# A minibinder against 2,5-diketo-D-gluconic acid reductase

## The starting design and its pose

The starting design was a helical minibinder of 63 residues, modelled against a bacterial 2,5-diketo-D-gluconic acid reductase.

Target sequence: MPKIKLNNGVDMPLVGLGVYKMDTPAECEKAIITAIEAGYRHIDTATLYGNEKAVGRAIKNCGIPREELFITTKLWVHDATESKAPQAFARSLEDLGLDYLDLYLLHTPFNDIYGAWRALEKLYANGDVRAIGVSNFDPATLQNLILGNQVTPAVNQIELHPFYQQNQAVAFNRSQGVVTESWSSFARGKNDLFTNEILVKIAQTHNVSVAQVVLRWLVQQDIVVIPKSVTPERIYSNLDVFSFNLSAEEMQLIASLDQNHTLFNDRTDPQVVVNTFNRYPDECK

Starting binder sequence: MKLYTAEEVFRATGPERARYIERNRELRRRLRRRIPDRGDYLAFFDRYYEAGQDDELLRAALR

A model of the two together, with the target as the first chain:
Amino acid sequence: MPKIKLNNGVDMPLVGLGVYKMDTPAECEKAIITAIEAGYRHIDTATLYGNEKAVGRAIKNCGIPREELFITTKLWVHDATESKAPQAFARSLEDLGLDYLDLYLLHTPFNDIYGAWRALEKLYANGDVRAIGVSNFDPATLQNLILGNQVTPAVNQIELHPFYQQNQAVAFNRSQGVVTESWSSFARGKNDLFTNEILVKIAQTHNVSVAQVVLRWLVQQDIVVIPKSVTPERIYSNLDVFSFNLSAEEMQLIASLDQNHTLFNDRTDPQVVVNTFNRYPDECK
Amino acid sequence: MKLYTAEEVFRATGPERARYIERNRELRRRLRRRIPDRGDYLAFFDRYYEAGQDDELLRAALR
Repeated sequence: MPKIKLNNGVDMPLVGLGVYKMDTPAECEKAIITAIEAGYRHIDTATLYGNEKAVGRAIKNCGIPREELFITTKLWVHDATESKAPQAFARSLEDLGLDYLDLYLLHTPFNDIYGAWRALEKLYANGDVRAIGVSNFDPATLQNLILGNQVTPAVNQIELHPFYQQNQAVAFNRSQGVVTESWSSFARGKNDLFTNEILVKIAQTHNVSVAQVVLRWLVQQDIVVIPKSVTPERIYSNLDVFSFNLSAEEMQLIASLDQNHTLFNDRTDPQVVVNTFNRYPDECK
Repeated sequence: MKLYTAEEVFRATGPERARYIERNRELRRRLRRRIPDRGDYLAFFDRYYEAGQDDELLRAALR
């Protein structure tokens, strides 16, 4: 499994399984077991998803030593304060059935994120988590966090797909030693991604799927991907992105697809902040 | 034997910082097995650090 080295020396697999919006705990467990059978060693979840217990059962039953796995979860906005984060972390470890976490992220740039970061720094210093990072932080917010604290985030997980490529954010993350991780790499199919003429033609040239082209485009730039699928065929093929390369011309063609605006939540909109605070984790199963 | 504070960890650099974090990880994993209740586990660290990183409290908890 190809890996990227984080800014603290920890190795992170470039491809993981994202488990957002899996319909049932059983489906989540089955998808994870299938992914591990296919060769995945990286699982990305969050407290918000309500499936940390299902993820934990799959990890316990997968037959792979814990130290060979890379497990990520995320602190939800309501607990993103200095005083609440330690309890939320302890609950996540308990639900996952783990003694430590590989990566713990601030899920959103909202609430008392600087106090929450100090709590994450303590978890890191304690050895309870191998790496700490953020999600959905723009360059200015990330710079402020770095300058005001002791530990530079290892990862910034952001919206990144062919129609919102975030070149400035990616360049900024890289300049600070922060690894970019892409969420919604397929834009959830928006803008006809899977039938896009440029992507289809590149896929045909390499005899792969459009999904594989998009994932290769990301990993070739040292961007971590966490595609979601419950279909065994797609779980397997989404990992099969290291047997071919995109040419400089193909990379430029994909670059031309950038629309430079979010297809999801615009976090500069105050109503998005309100909506985020009104969203509660699903019951953990 | 001791658990390093975050201040001690971040004053250290390079291999020394990594060593402090690994020592903390090893001891905290042992303590988690000895103190399975989440509330009691967290409360132990409050007592330990309030007592000035008391070596006797740590050793007793690890027995």

All structures here were predicted, and every verdict on binding was computed from them rather than measured.

The binder sat across a target helix and its neighbouring loops. From helix 1, V9 and F10 rested on target A125, with F10 also reaching target E121, Y124, Q150 and V151. Helix 2 laid I21, N24, R25, R28 and R29 along target residues 124 to 128 and D99, while R38 in helix 3 reached target A90 and E94.

Each mutant carried one swap and was compared with the reference, meaning the best design up to that point. The starting design was the first reference.

## Helix 2, helix 3 and the N-terminal loop

The first mutant was N24D. In helix 2, binder N24 had hydrogen-bonded to the backbone of target A125 and leaned on target N126. All told, the N24D mutant was predicted to bind much more weakly. It had no reliable pose. Aspartate has nearly the shape of asparagine but cannot donate a hydrogen bond, so it probably set a negative charge against a backbone carbonyl that needed a donor.

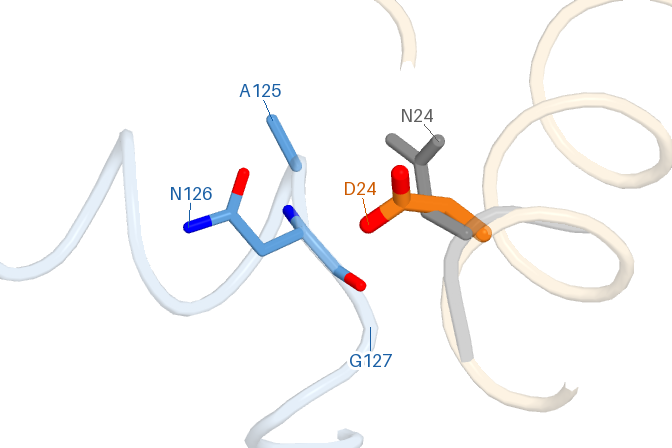
N24D overlaid on the reference pose near target A125, N126 and G127, with the old side chain in gray, the new one in orange and target residues in blue. Here and below, any dashes link polar atoms that lie close in one sampled model; only those that persist from model to model count as bonds in the text.

R29N changed a helix 2 arginine that had lain against target D99. With this swap, the modelled interaction was undermined, and the binder could not be placed with confidence. A short, neutral asparagine may have lacked the reach and charge that suit this acidic stretch of loop.

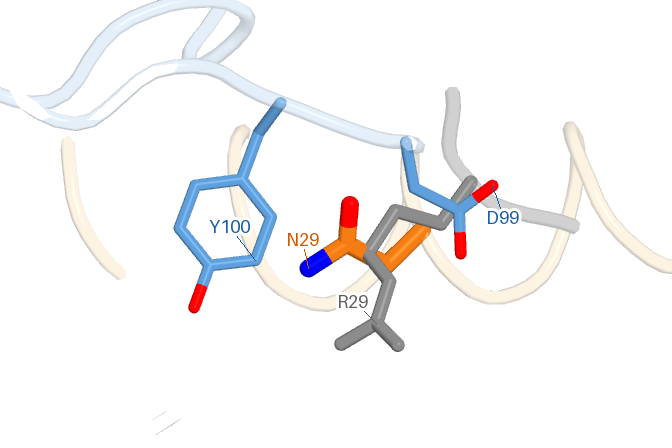
R29N beside target D99 and Y100.

Y4T fell in the binder's N-terminal loop, where the tyrosine had made no consistent contact with the target. The predicted effect of Y4T was much weaker binding. No dependable pose emerged, and the contacts do not explain why. The ring may have supported the binder's own fold.

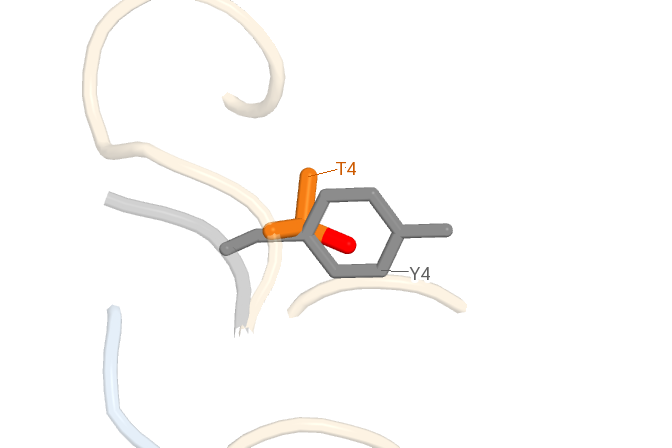
Y4T overlaid on the reference pose, with no target residue close enough to be drawn.

R38N replaced the helix 3 arginine that had rested on target A90 and formed a salt bridge with target E94. Relative to the reference, it made the design a poorer predicted binder. Its placement was uncertain. Asparagine cannot form a salt bridge and is much shorter, so helix 3 may have lost its hold on the target.

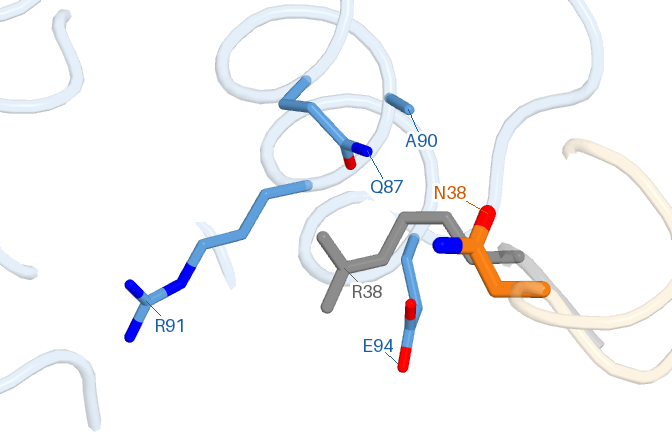
R38N overlaid on the reference pose near target Q87, A90, R91 and E94.

I21L altered the helix 2 residue that had packed against target Y124. Predicted affinity after the swap was reduced, and the model settled on no trustworthy pose. The two side chains are equally large and similarly hydrophobic but branch at different carbons, which suggests that shape mattered against the tyrosine.

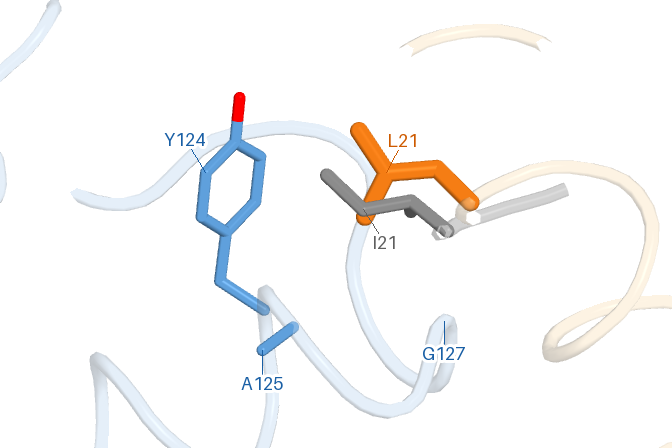
I21L beside target Y124, A125 and G127.

L42W put a large ring into helix 3, where the leucine had only grazed target Q87. Against the target, this mutant performed worse than the reference in the prediction. Its binding mode was unresolved. So marginal a contact explains little, though tryptophan could have crowded the interface or the binder's own helices.

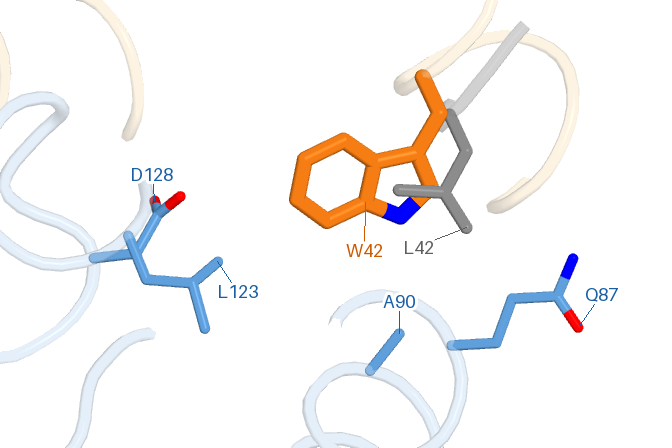
L42W with target Q87, A90, L123 and D128.

## The face toward the target's loops

R25Y changed the middle of helix 2. Binder R25 had touched target G127, and its backbone had hydrogen-bonded to the backbone of target N126. All told, the R25Y mutant was predicted to bind much more strongly, and it became the reference.

The new tyrosine lay against target Y100 and R130. An aromatic ring can pack on another ring and on arginine's flat, charged end, whereas the old arginine may have been repelled by R130. Contacts shifted elsewhere too. Binder E22 gained a salt bridge with target R130, and binder R17 and R28 gained hydrogen bonds to the backbones of target Q150 and N126, respectively. Binder R38 left target A90 and E94. The gain may therefore have reflected a resettling of the whole interface as well as the ring itself.

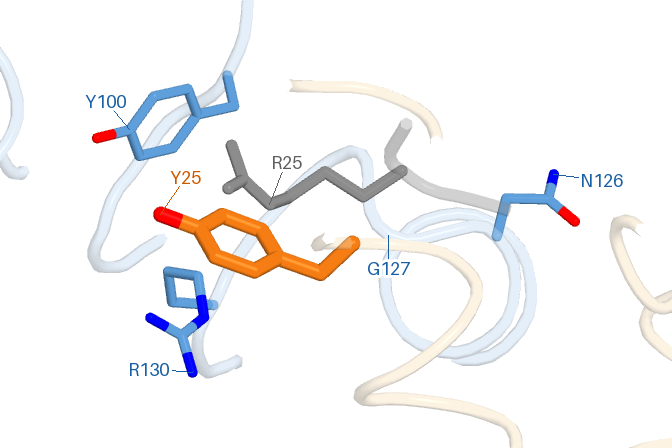
R25Y among target Y100, N126, G127 and R130.

R38A was made on this Y25 reference, in which binder R38 hydrogen-bonded to the backbone of target L98. Owing to the swap, the computed interaction was severely undermined. No convincing pose remained. Alanine has neither a side-chain donor nor the length to reach that loop, so the arginine appeared to matter even with a different partner.

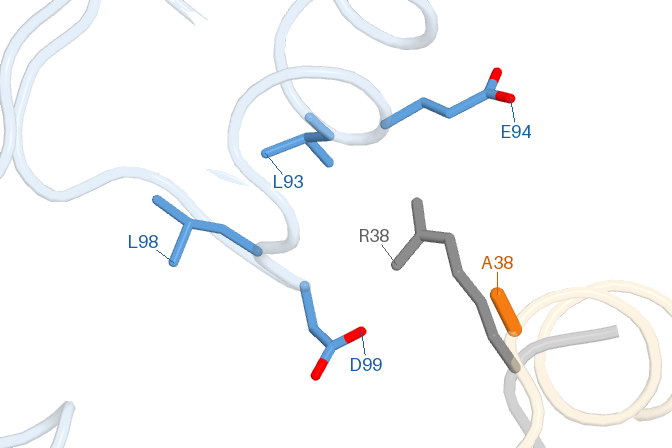
R38A overlaid on the reference pose near target L93, E94, L98 and D99.

R28H replaced a helix 2 arginine that had formed a salt bridge with target D128, hydrogen-bonded to the backbone of target N126 and packed along target N126 and G127. The swap was predicted to make binding far weaker, and the complex could not be modelled reliably. Histidine is shorter and mostly uncharged at neutral pH, so it probably could not serve the acid and the backbone together.

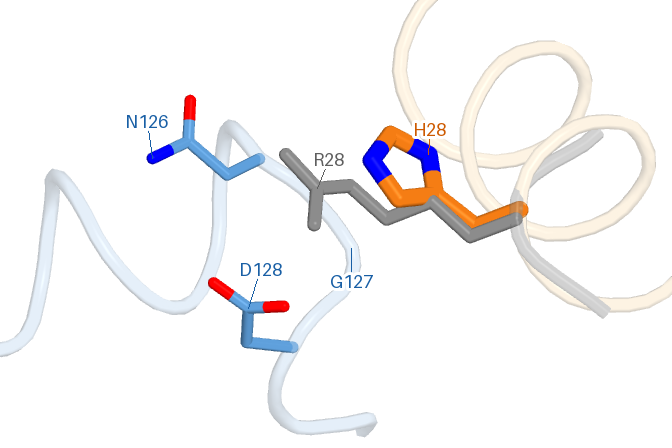
R28H overlaid on the reference pose beside target N126, G127 and D128.

Y25F removed the hydroxyl from the binder ring that lay on target Y100 and R130. Relative to the reference, Y25F made the design a better predicted binder, and it was carried forward as the new reference. Phenylalanine kept both contacts and added one with target G127. The hydroxyl had shown no hydrogen bond to the target, so dropping it may have let the ring sit closer without burying an unpaired polar group.

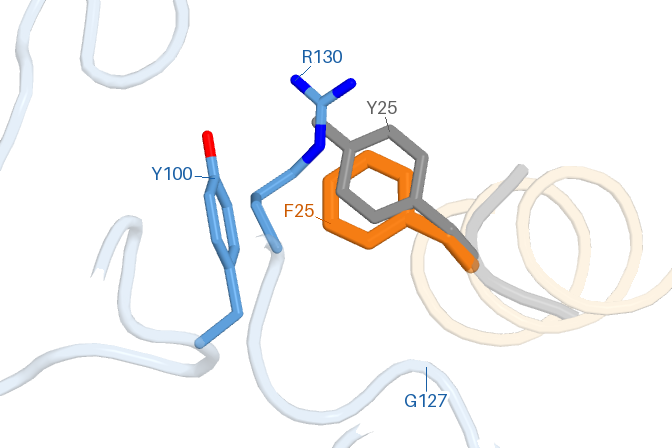
Y25F against target Y100, G127 and R130.

F25L exchanged that ring, now seated on target Y100, G127 and R130, for a branched aliphatic side chain. Computed affinity after F25L was sharply reduced. The binder no longer had a well-defined position. Hydrophobicity alone seemed insufficient: both aromatics had outdone arginine here and leucine fell far below phenylalanine, pointing to a need for a broad, flat surface.

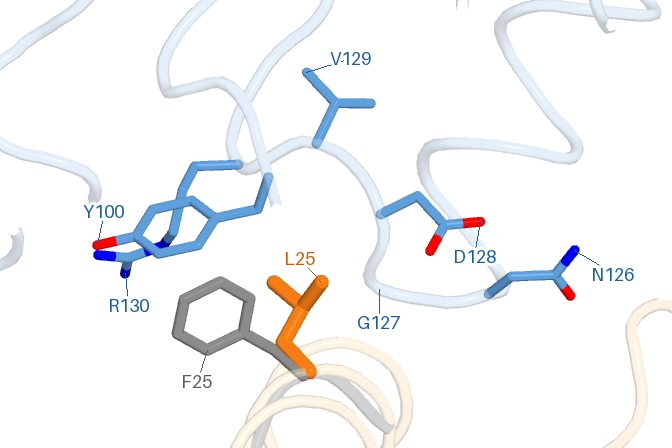
F25L overlaid on the reference pose near target Y100, N126, G127, D128, V129 and R130.

R38N was then made on the F25 reference, where binder R38 still hydrogen-bonded to the backbone of target L98. Against the target, the mutant was predicted to perform far worse than the reference.

This time a pose was available, and N38 merely brushed target A90. Binder R17 lost its hydrogen bonds to the side chain and backbone of target Q150, and binder R28 came off target G127, although binder R29 gained contact with target D99. As with the earlier swaps here, a short side chain seemed unable to span the gap, and losing that tether may have shifted distant parts of the binder.

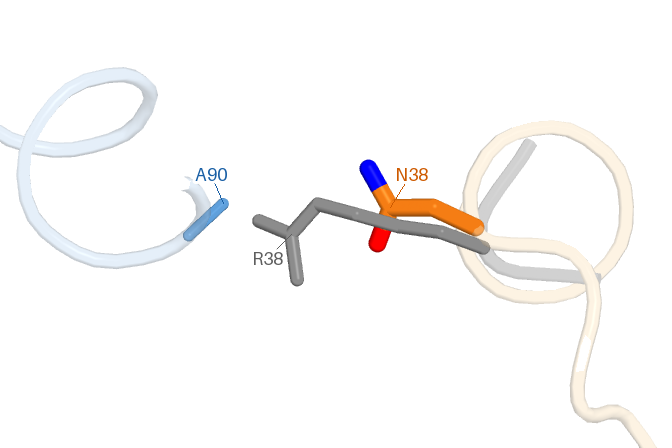
R38N near target A90, with the reference binder overlaid on the mutant's pose.

R29Y changed a binder arginine that by now packed against target Y100 and hydrogen-bonded to the backbone of target G127. All told, the R29Y mutant bound much more weakly in the model. The tyrosine kept the contact with Y100 but not the hydrogen bond. Taken with R29N, this suggested that the position needed a long, flexible, positively charged donor, and that packing alone could not replace it.

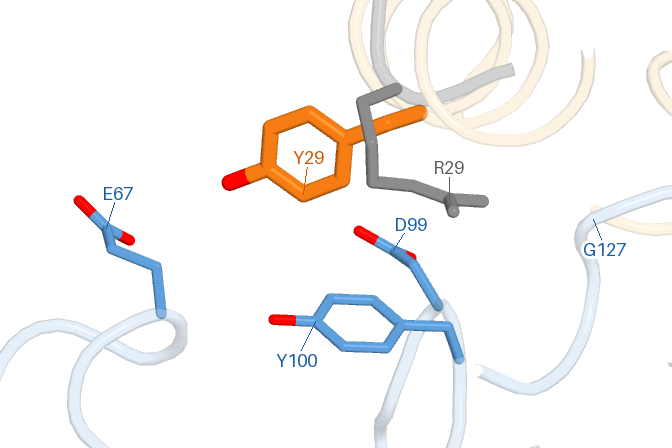
R29Y with target E67, D99, Y100 and G127.

## Helix 1

F10T replaced the binder ring that had spanned target E121, A125, Q150 and V151. With F10T, the predicted interaction was badly undermined, and no credible pose was found. Small, polar threonine probably could not cover a patch running from the target helix to the adjacent loop.

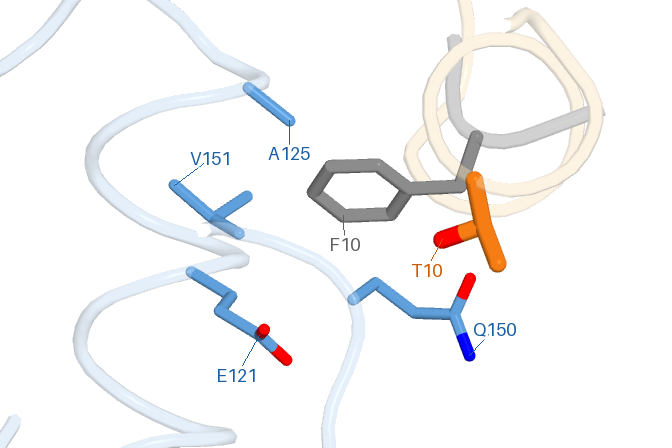
F10T near target E121, A125, Q150 and V151.

## What the predictions favor at this site

The best design overall was the Y25F mutant, which differed from the start only by R25F. It had a confidently modelled interface and was predicted to bind far better than the starting design.

Final binder sequence: MKLYTAEEVFRATGPERARYIERNFELRRRLRRRIPDRGDYLAFFDRYYEAGQDDELLRAALR

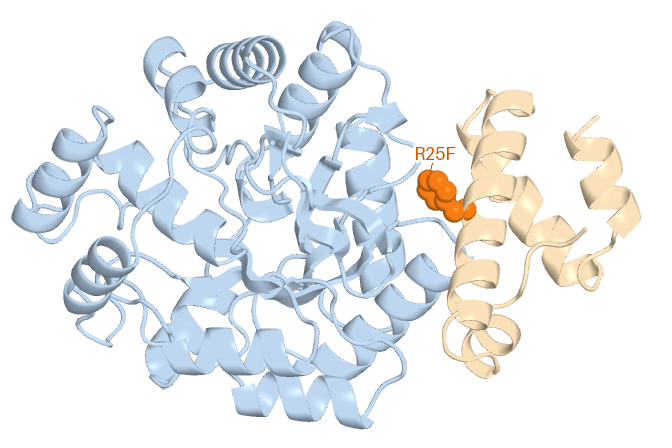
The whole final complex, with the target in pale blue, the binder in pale orange and the side chain that differs from the start as orange spheres.

The predictions favored two aromatic anchors on the binder: F10 between the target's A125 helix and Q150 loop, and a ring at position 25 against target Y100, G127 and R130, with phenylalanine ahead of tyrosine. Binder position 21, against target Y124, preferred isoleucine to leucine.

Around these, they favored side chains able to donate hydrogen bonds to exposed target backbone. Binder N24 served target A125, while binder R28, R29 and R38 served target N126, G127 and L98, respectively, and R28 also paired with target D128. Binder R17 at target Q150 and binder R32 at target D99 added polar contacts, and binder A6 and V9 packed on the target helix, but none of these was varied.

The changes to avoid, on these predictions, were an acid at binder position 24, smaller non-aromatic residues at 10 or 25, and giving up the reach and charge of arginine at 28, 29 or 38. Positions with little or no target contact were not free either, since both Y4T and L42W lowered predicted binding.